Researcher: The surface this minibinder covers on a bacterial rhodanese-related sulfurtransferase spans helices and loops, with aromatic and aliphatic side chains among charged ones.

The target sequence is MHFSNRLTFETDCSDVFSSQASGEVDFVLVDVRGPKTYERGHVPGAINIPGRLISAEWLQAYPNTTLFVVYCAGPHCNGATKAAVKLAALGYPVKEMLGGVTGWLDEGFELSCAVEESTSSAIGCDC

The starting binder, 63 residues long, is GFLSLFTPEEREYVEEARADIAELIAMIRAGEQYTEEGMRLLDRVHYQMRRVAELYERRKAAQ

Predicted complex (target, then binder):
Amino acid sequence: MHFSNRLTFETDCSDVFSSQASGEVDFVLVDVRGPKTYERGHVPGAINIPGRLISAEWLQAYPNTTLFVVYCAGPHCNGATKAAVKLAALGYPVKEMLGGVTGWLDEGFELSCAVEESTSSAIGCDC
Amino acid sequence: GFLSLFTPEEREYVEEARADIAELIAMIRAGEQYTEEGMRLLDRVHYQMRRVAELYERRKAAQ
Repeated sequence: MHFSNRLTFETDCSDVFSSQASGEVDFVLVDVRGPKTYERGHVPGAINIPGRLISAEWLQAYPNTTLFVVYCAGPHCNGATKAAVKLAALGYPVKEMLGGVTGWLDEGFELSCAVEESTSSAIGCDC
Repeated sequence: GFLSLFTPEEREYVEEARADIAELIAMIRAGEQYTEEGMRLLDRVHYQMRRVAELYERRKAAQ
């Protein structure tokens, strides 16, 4: 990547999926929704760190070169942007995965989940 | 701040979650997140985040 690691840097669901499929994952994927929403369905491999828990006082322990890719439920939810601002303020490079869970499903990609769901979306904006 | 909301015992739990997240990040960067060990750690971190979120909401409600 030839750019500076600034908040205006964005990625999309296809790029994340391709990186995971190739095994060339150089980022930490973070679902910033609430834990119950995460349980119902999340992007495979995503760690759940609810956005309201992102804080300088306990999250600064990670190497400052850790690239976070954050997402929320979709375009109707600003939780991913808020989380990205917080992570950038902590000194981390960060990108937002545009479209969130909604965009992921729109591409035809599957979610991981611990709870069997109907074909109705497990999408929730609980950031 | 955030940590000042918690009792000393609760803060210890939050710090344990932070350490487990650090381990998980290291596993992800090593490509080991989908091993049995990585999947167990992912699950533990999820459970820990659920608990931390519950503690946070309880303490916020008491403010």

How do they meet?

Modeller: Every structure and binding effect here is computed, with none measured. The binder's first helix lays R18, I21 and I25 around target W58 and Y62. From its second helix, R50 forms a salt bridge with target E39, and E57 forms one with target R52. Each variant is compared with the parent, the best design so far.

Researcher: True or false: L3N with A17I weakens binding.

Modeller: True, predicted binding is far weaker. Binder L3 lies in a loop against target E57, while A17 in the first helix grazes target W58. The variant has no reliable pose, so lost leucine packing and crowding by isoleucine both remain possible causes.

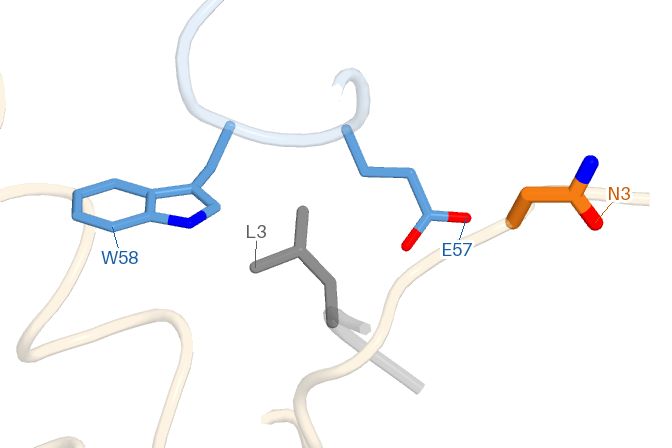
L3N overlaid on the parent's pose near target E57 and W58, with the old side chain gray, the new one orange and target residues blue. In every panel, a dashed line is a polar contact in that particular model; the description keeps to bonds found in a majority of the models.

Researcher: Tell me if H46Y compromises binding.

Modeller: Yes, it is predicted to. Like the histidine, this second-helix tyrosine touches target Y38 and hydrogen-bonds to target E39. It also reaches target A114, but binder V52 loses target L53, suggesting that the larger ring nudges the helix.

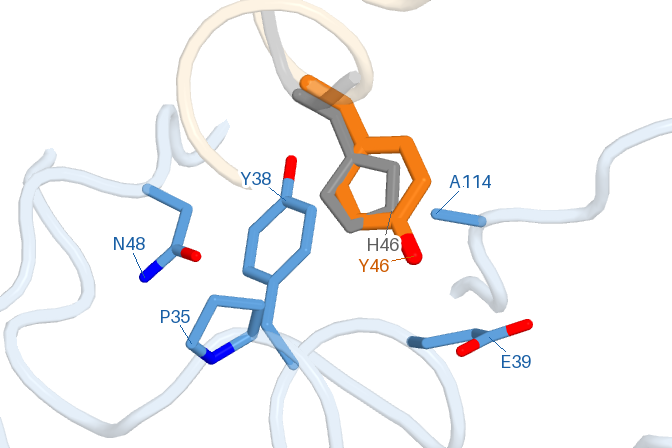
H46Y beside target Y38, E39 and A114.

Researcher: Evaluate the effect of A53V on affinity.

Modeller: Computed affinity decreases. On the second helix, valine keeps alanine's contact with target P35 and adds target P50. Other contacts rearrange, with binder R18 losing target A61 and a hydrogen bond to target Y62. The branched side chain may change how the binder sits.

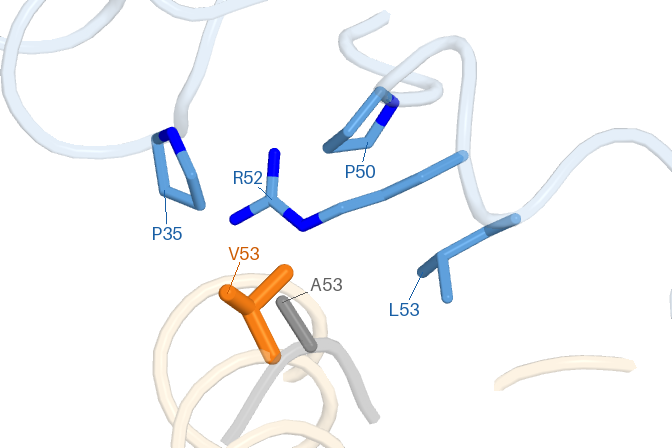
A53V beside target P35 and P50.

Researcher: Would E57Y strengthen the binder's grip?

Modeller: No, the modelled grip is much weaker, with no dependable pose. Tyrosine cannot reproduce the glutamate's salt bridge to target R52, so this end of the second helix probably needs a negative charge.

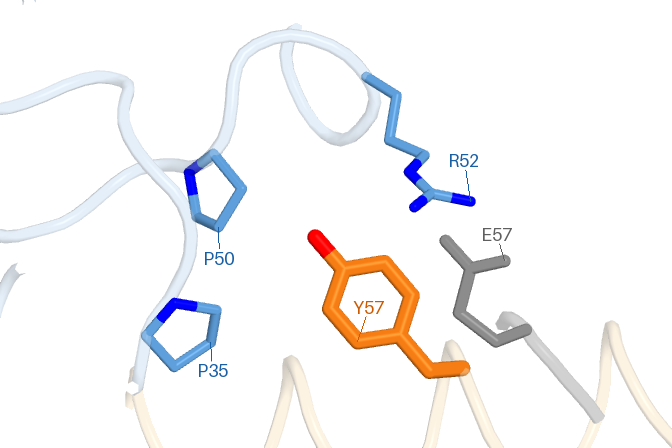
E57Y near target P35, P50 and R52.

Researcher: Would A22R, I25L and H46N together tighten or loosen the grip?

Modeller: Tighten it, by prediction, and this variant becomes the parent. Binder position 22 trades target Y62 for contact with target A61 and a hydrogen bond to target Q60. Binder L25 keeps target Y62 but gives up its V28 and F68. Binder N46 leaves target E39 and hydrogen-bonds to target Y38 and the N48 backbone, a role that suits a short amide. The whole pose shifts too, so no single substitution can take the credit.

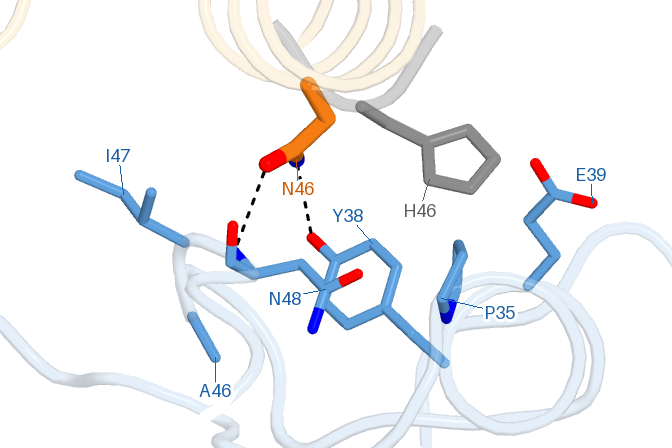
H46N among target Y38, E39 and N48.

Researcher: Does the variant with F2I and R50E bind less or more avidly than this parent?

Modeller: Far less avidly in the model, which cannot place it reliably. Binder F2, in the opening loop, rests on target E57 and W58, and binder R50 pairs with target E39. Losing the ring may cost packing, and reversing the charge may bring repulsion.

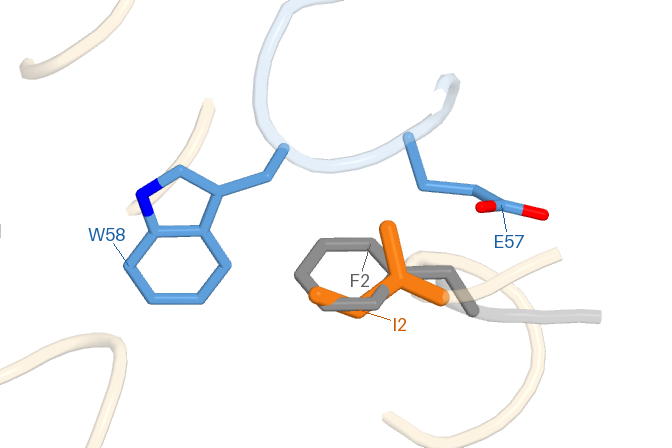
F2I overlaid on the parent's pose, with target E57 and W58.

Researcher: True or false: R22A with V52R makes a weaker binder.

Modeller: True, it is expected to be much weaker. Alanine cannot keep binder R22's hydrogen bond to target Q60, and arginine puts a long, charged chain where binder V52 meets target W58. Either could matter, and no clear pose emerges.

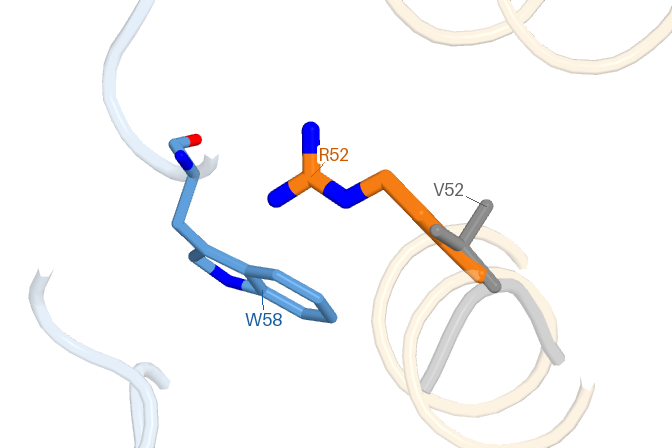
V52R overlaid on the parent's pose, with target W58.

Researcher: Tell me if combining L42D, M49W and R50H compromises binding.

Modeller: Yes, severely, according to the prediction. In the parent's second helix, L42 covers target G45 and I47, M49 meets target W58, and R50 pairs with target E39. A charge beside nonpolar surface or an oversized ring could be responsible, but the variant has no trustworthy pose to check.

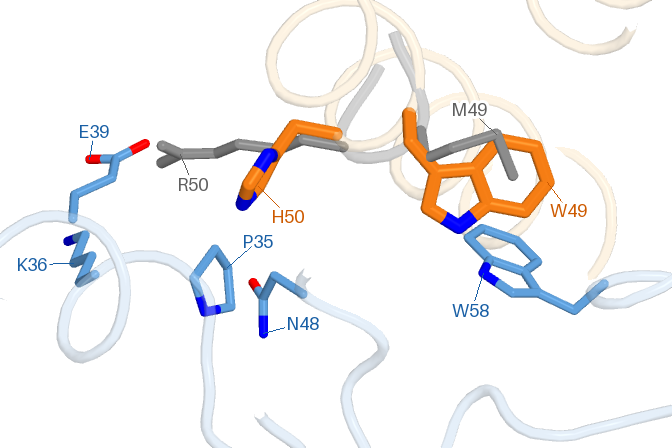
M49W and R50H overlaid on the parent's pose, with target P35, E39 and W58.

Researcher: Evaluate what L25A does to affinity.

Modeller: Predicted affinity falls sharply, and the placement becomes uncertain. Binder L25 leans on target Y62, and alanine is probably too short to cover that ring.

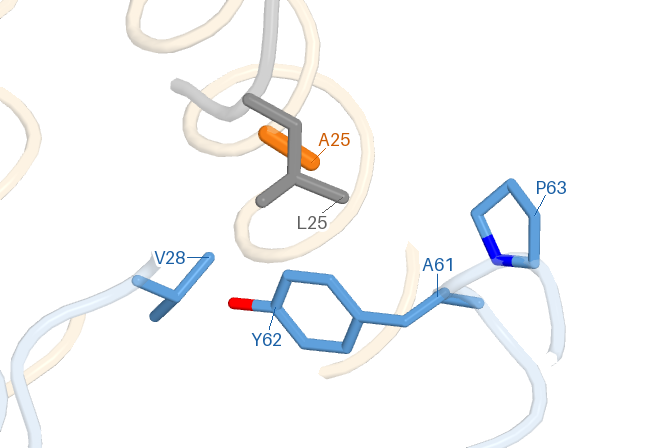
L25A near target V28 and Y62.

Researcher: Would I21F with Q33W strengthen the grip?

Modeller: No, the computed grip weakens greatly, leaving no settled pose. Binder I21 fits against target A61 and Y62, whereas Q33, in the loop between the helices, only brushes target V25. Crowding at the packed site is plausible, though the tryptophan may contribute.

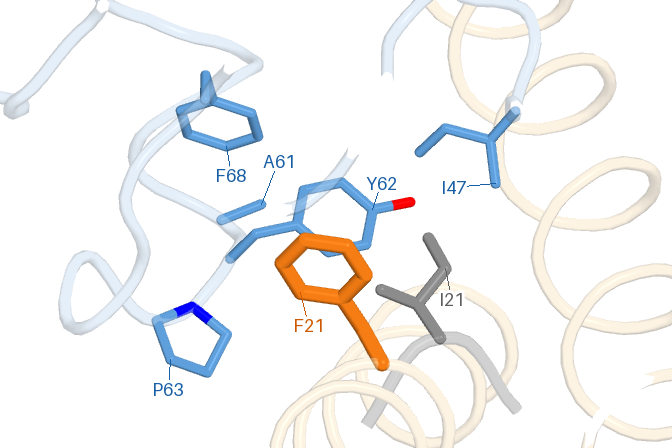
I21F among target I47, A61 and Y62.

Researcher: Would L42Y, N46Q and R50E tighten or loosen it?

Modeller: Loosen it greatly, in the prediction. With no reliable pose, the causes are inferred: tyrosine may crowd target G45 and I47, the longer amide may miss the hydrogen bonds to target Y38 and N48, and glutamate may repel target E39.

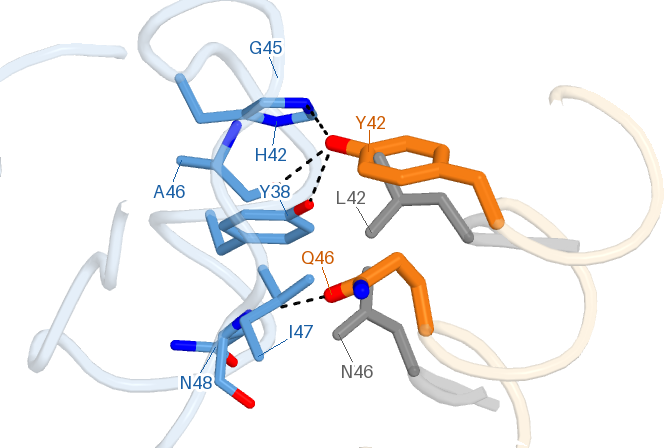
L42Y and N46Q near target Y38, G45, I47 and N48.

Researcher: Does the A53E variant bind less or more avidly than the parent?

Modeller: More avidly, as modelled, so it is carried forward. Alanine touches target W58 in the parent. Glutamate keeps that contact, adds target L53 and forms a salt bridge with target R52, while binder E57 loses its own. Its carbon stem and charged tip seem to suit this mixed surface. Valine, tried in the earlier pose, offers no such charge.

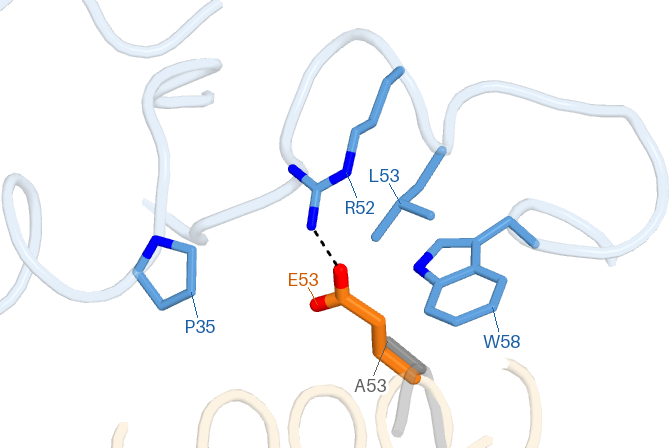
A53E beside target R52, L53 and W58.

Researcher: True or false: E32R weakens binding.

Modeller: True, predicted binding drops steeply, with no convincing pose. Binder E32 sits in a loop and has no steady partner on the target, so the contacts do not explain this.

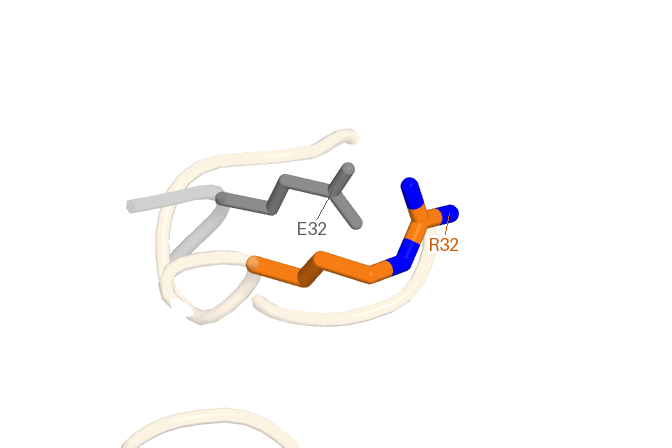
E32R, with no target residue close enough to draw.

Researcher: Tell me if L25A with R50A compromises binding.

Modeller: Yes, modelled binding suffers badly and the pose is unresolved. The alanines remove side chains that reach target Y62, P35 and E39. L25A alone is very damaging in the previous parent, so this says little about R50A.

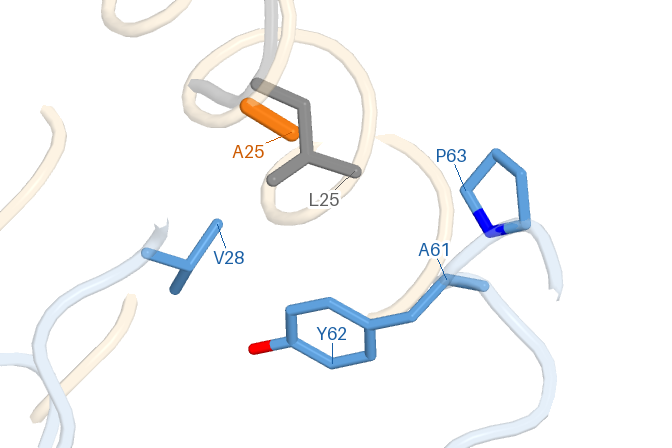
L25A overlaid on the parent's pose, with target V28 and Y62.

Researcher: Evaluate the effect of F2V with R18S on affinity.

Modeller: Expected affinity decreases greatly. Binder F2 lies against target E57 and W58, while binder R18 hydrogen-bonds to the target's E57 backbone and runs along its Q60 and A61. Both replacements may fall short of those partners, though no firm pose shows it.

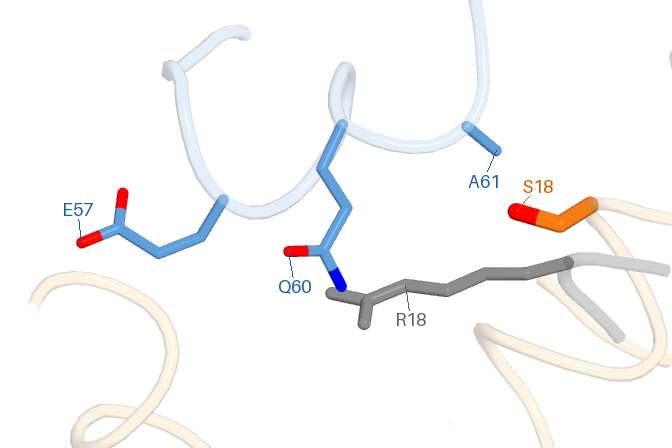
R18S near target E57, Q60 and A61.

Researcher: Would L42T with R50H strengthen the grip?

Modeller: Yes, predicted binding strengthens, and this becomes the parent. Binder T42 keeps target G45 but releases target I47. Binder H50 gives up the salt bridge to target E39, sits against target P35, Y38 and N48, and hydrogen-bonds to that asparagine. Binder Q33 gains a hydrogen bond to the target's G45 backbone, perhaps because threonine leaves the loop more room. Neither substitution is isolated, but histidine's acceptance here casts suspicion on L42D or M49W in the earlier triple variant.

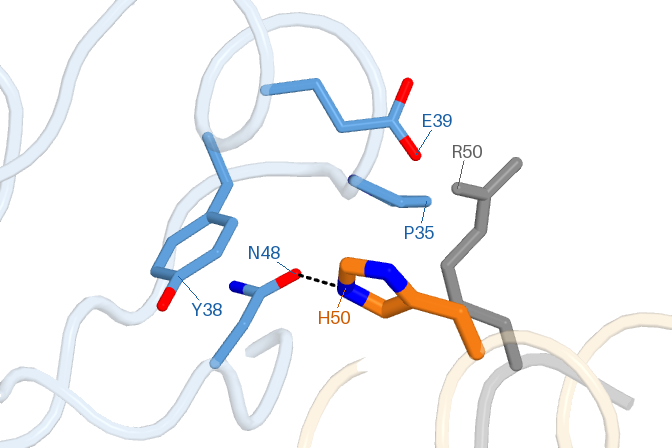
R50H among target P35, Y38, E39 and N48.

Researcher: Would R22K tighten or loosen the grip?

Modeller: Neither, likely: computed binding is about the same, and the parent stays. Lysine keeps the contact with target A61 but lacks arginine's hydrogen bond to target Q60, suggesting that this bond adds little.

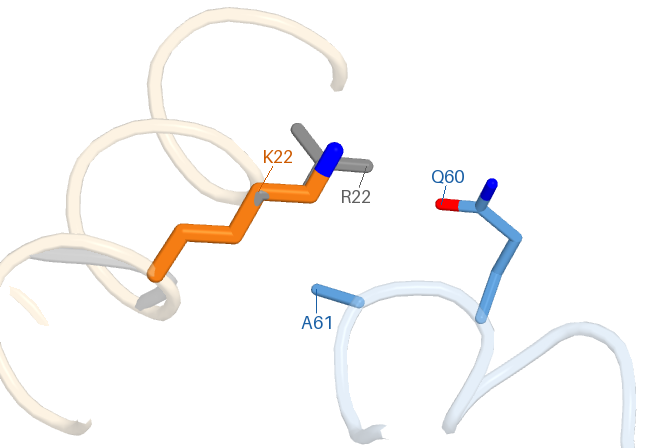
R22K beside target Q60 and A61.

Researcher: Does the I21Y variant bind less or more avidly?

Modeller: Much less avidly, by prediction, and without a dependable pose. Binder I21 nestles against target A61 and Y62. As in the variant containing I21F, an aromatic ring may be too large for that space.

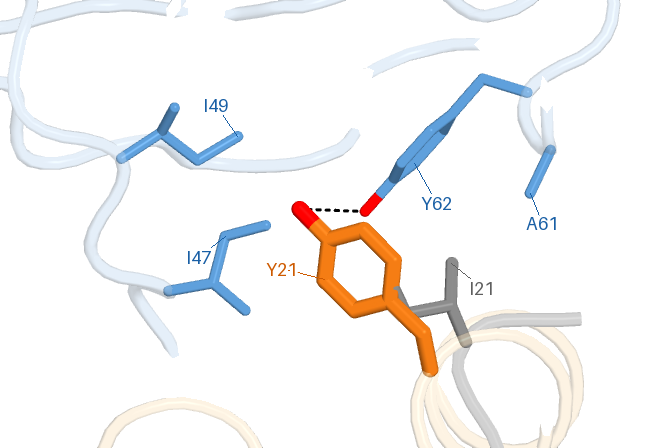
I21Y near target I47, A61 and Y62.

Researcher: True or false: L25Y makes a weaker binder.

Modeller: True, it is predicted to be far weaker. Leucine fits against target Y62, while the tyrosine variant cannot be placed with confidence. Since alanine also fares badly, this position appears to need a medium-sized aliphatic side chain.

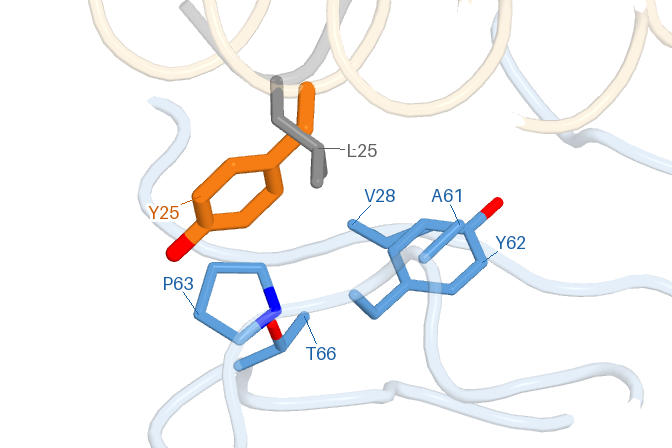
L25Y near target V28, Y62 and P63.

Researcher: Which design is best overall?

Modeller: The one carrying A22R, I25L, L42T, H46N, R50H and A53E: GFLSLFTPEEREYVEEARADIRELLAMIRAGEQYTEEGMRLTDRVNYQMHRVEELYERRKAAQ

Its predicted binding is far better than the starting design's, and its interface is modelled with confidence. In that complex, binder E53 and E57 both form salt bridges with target R52.

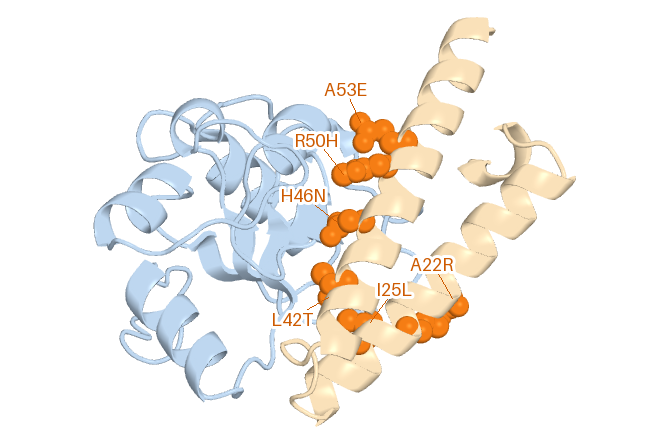
The final complex, with the target pale blue, the binder pale orange and side chains that differ from the start as orange spheres.

Researcher: What does this target want from a binder?

Modeller: On the first helix, the predictions favor medium-sized aliphatic side chains, I21 and L25, against target A61 and Y62. Arginine or lysine serves at binder position 22. Binder F2 and R18 seem worth keeping near target E57, though neither is changed alone.

On the second helix, they favor compact polar residues, supported as combinations: T42 against target G45, and N46 and H50 by target Y38 and N48. Binder M49 and V52 supply nonpolar cover for target W58, and glutamates at binder positions 53 and 57 match the charge of target R52.

The predictions argue against aromatic rings at binder position 21, alanine or tyrosine at 25, tyrosine at 46 or 57, and valine at 53. They also disfavor arginine at 32, even though that position has no steady contact with the target.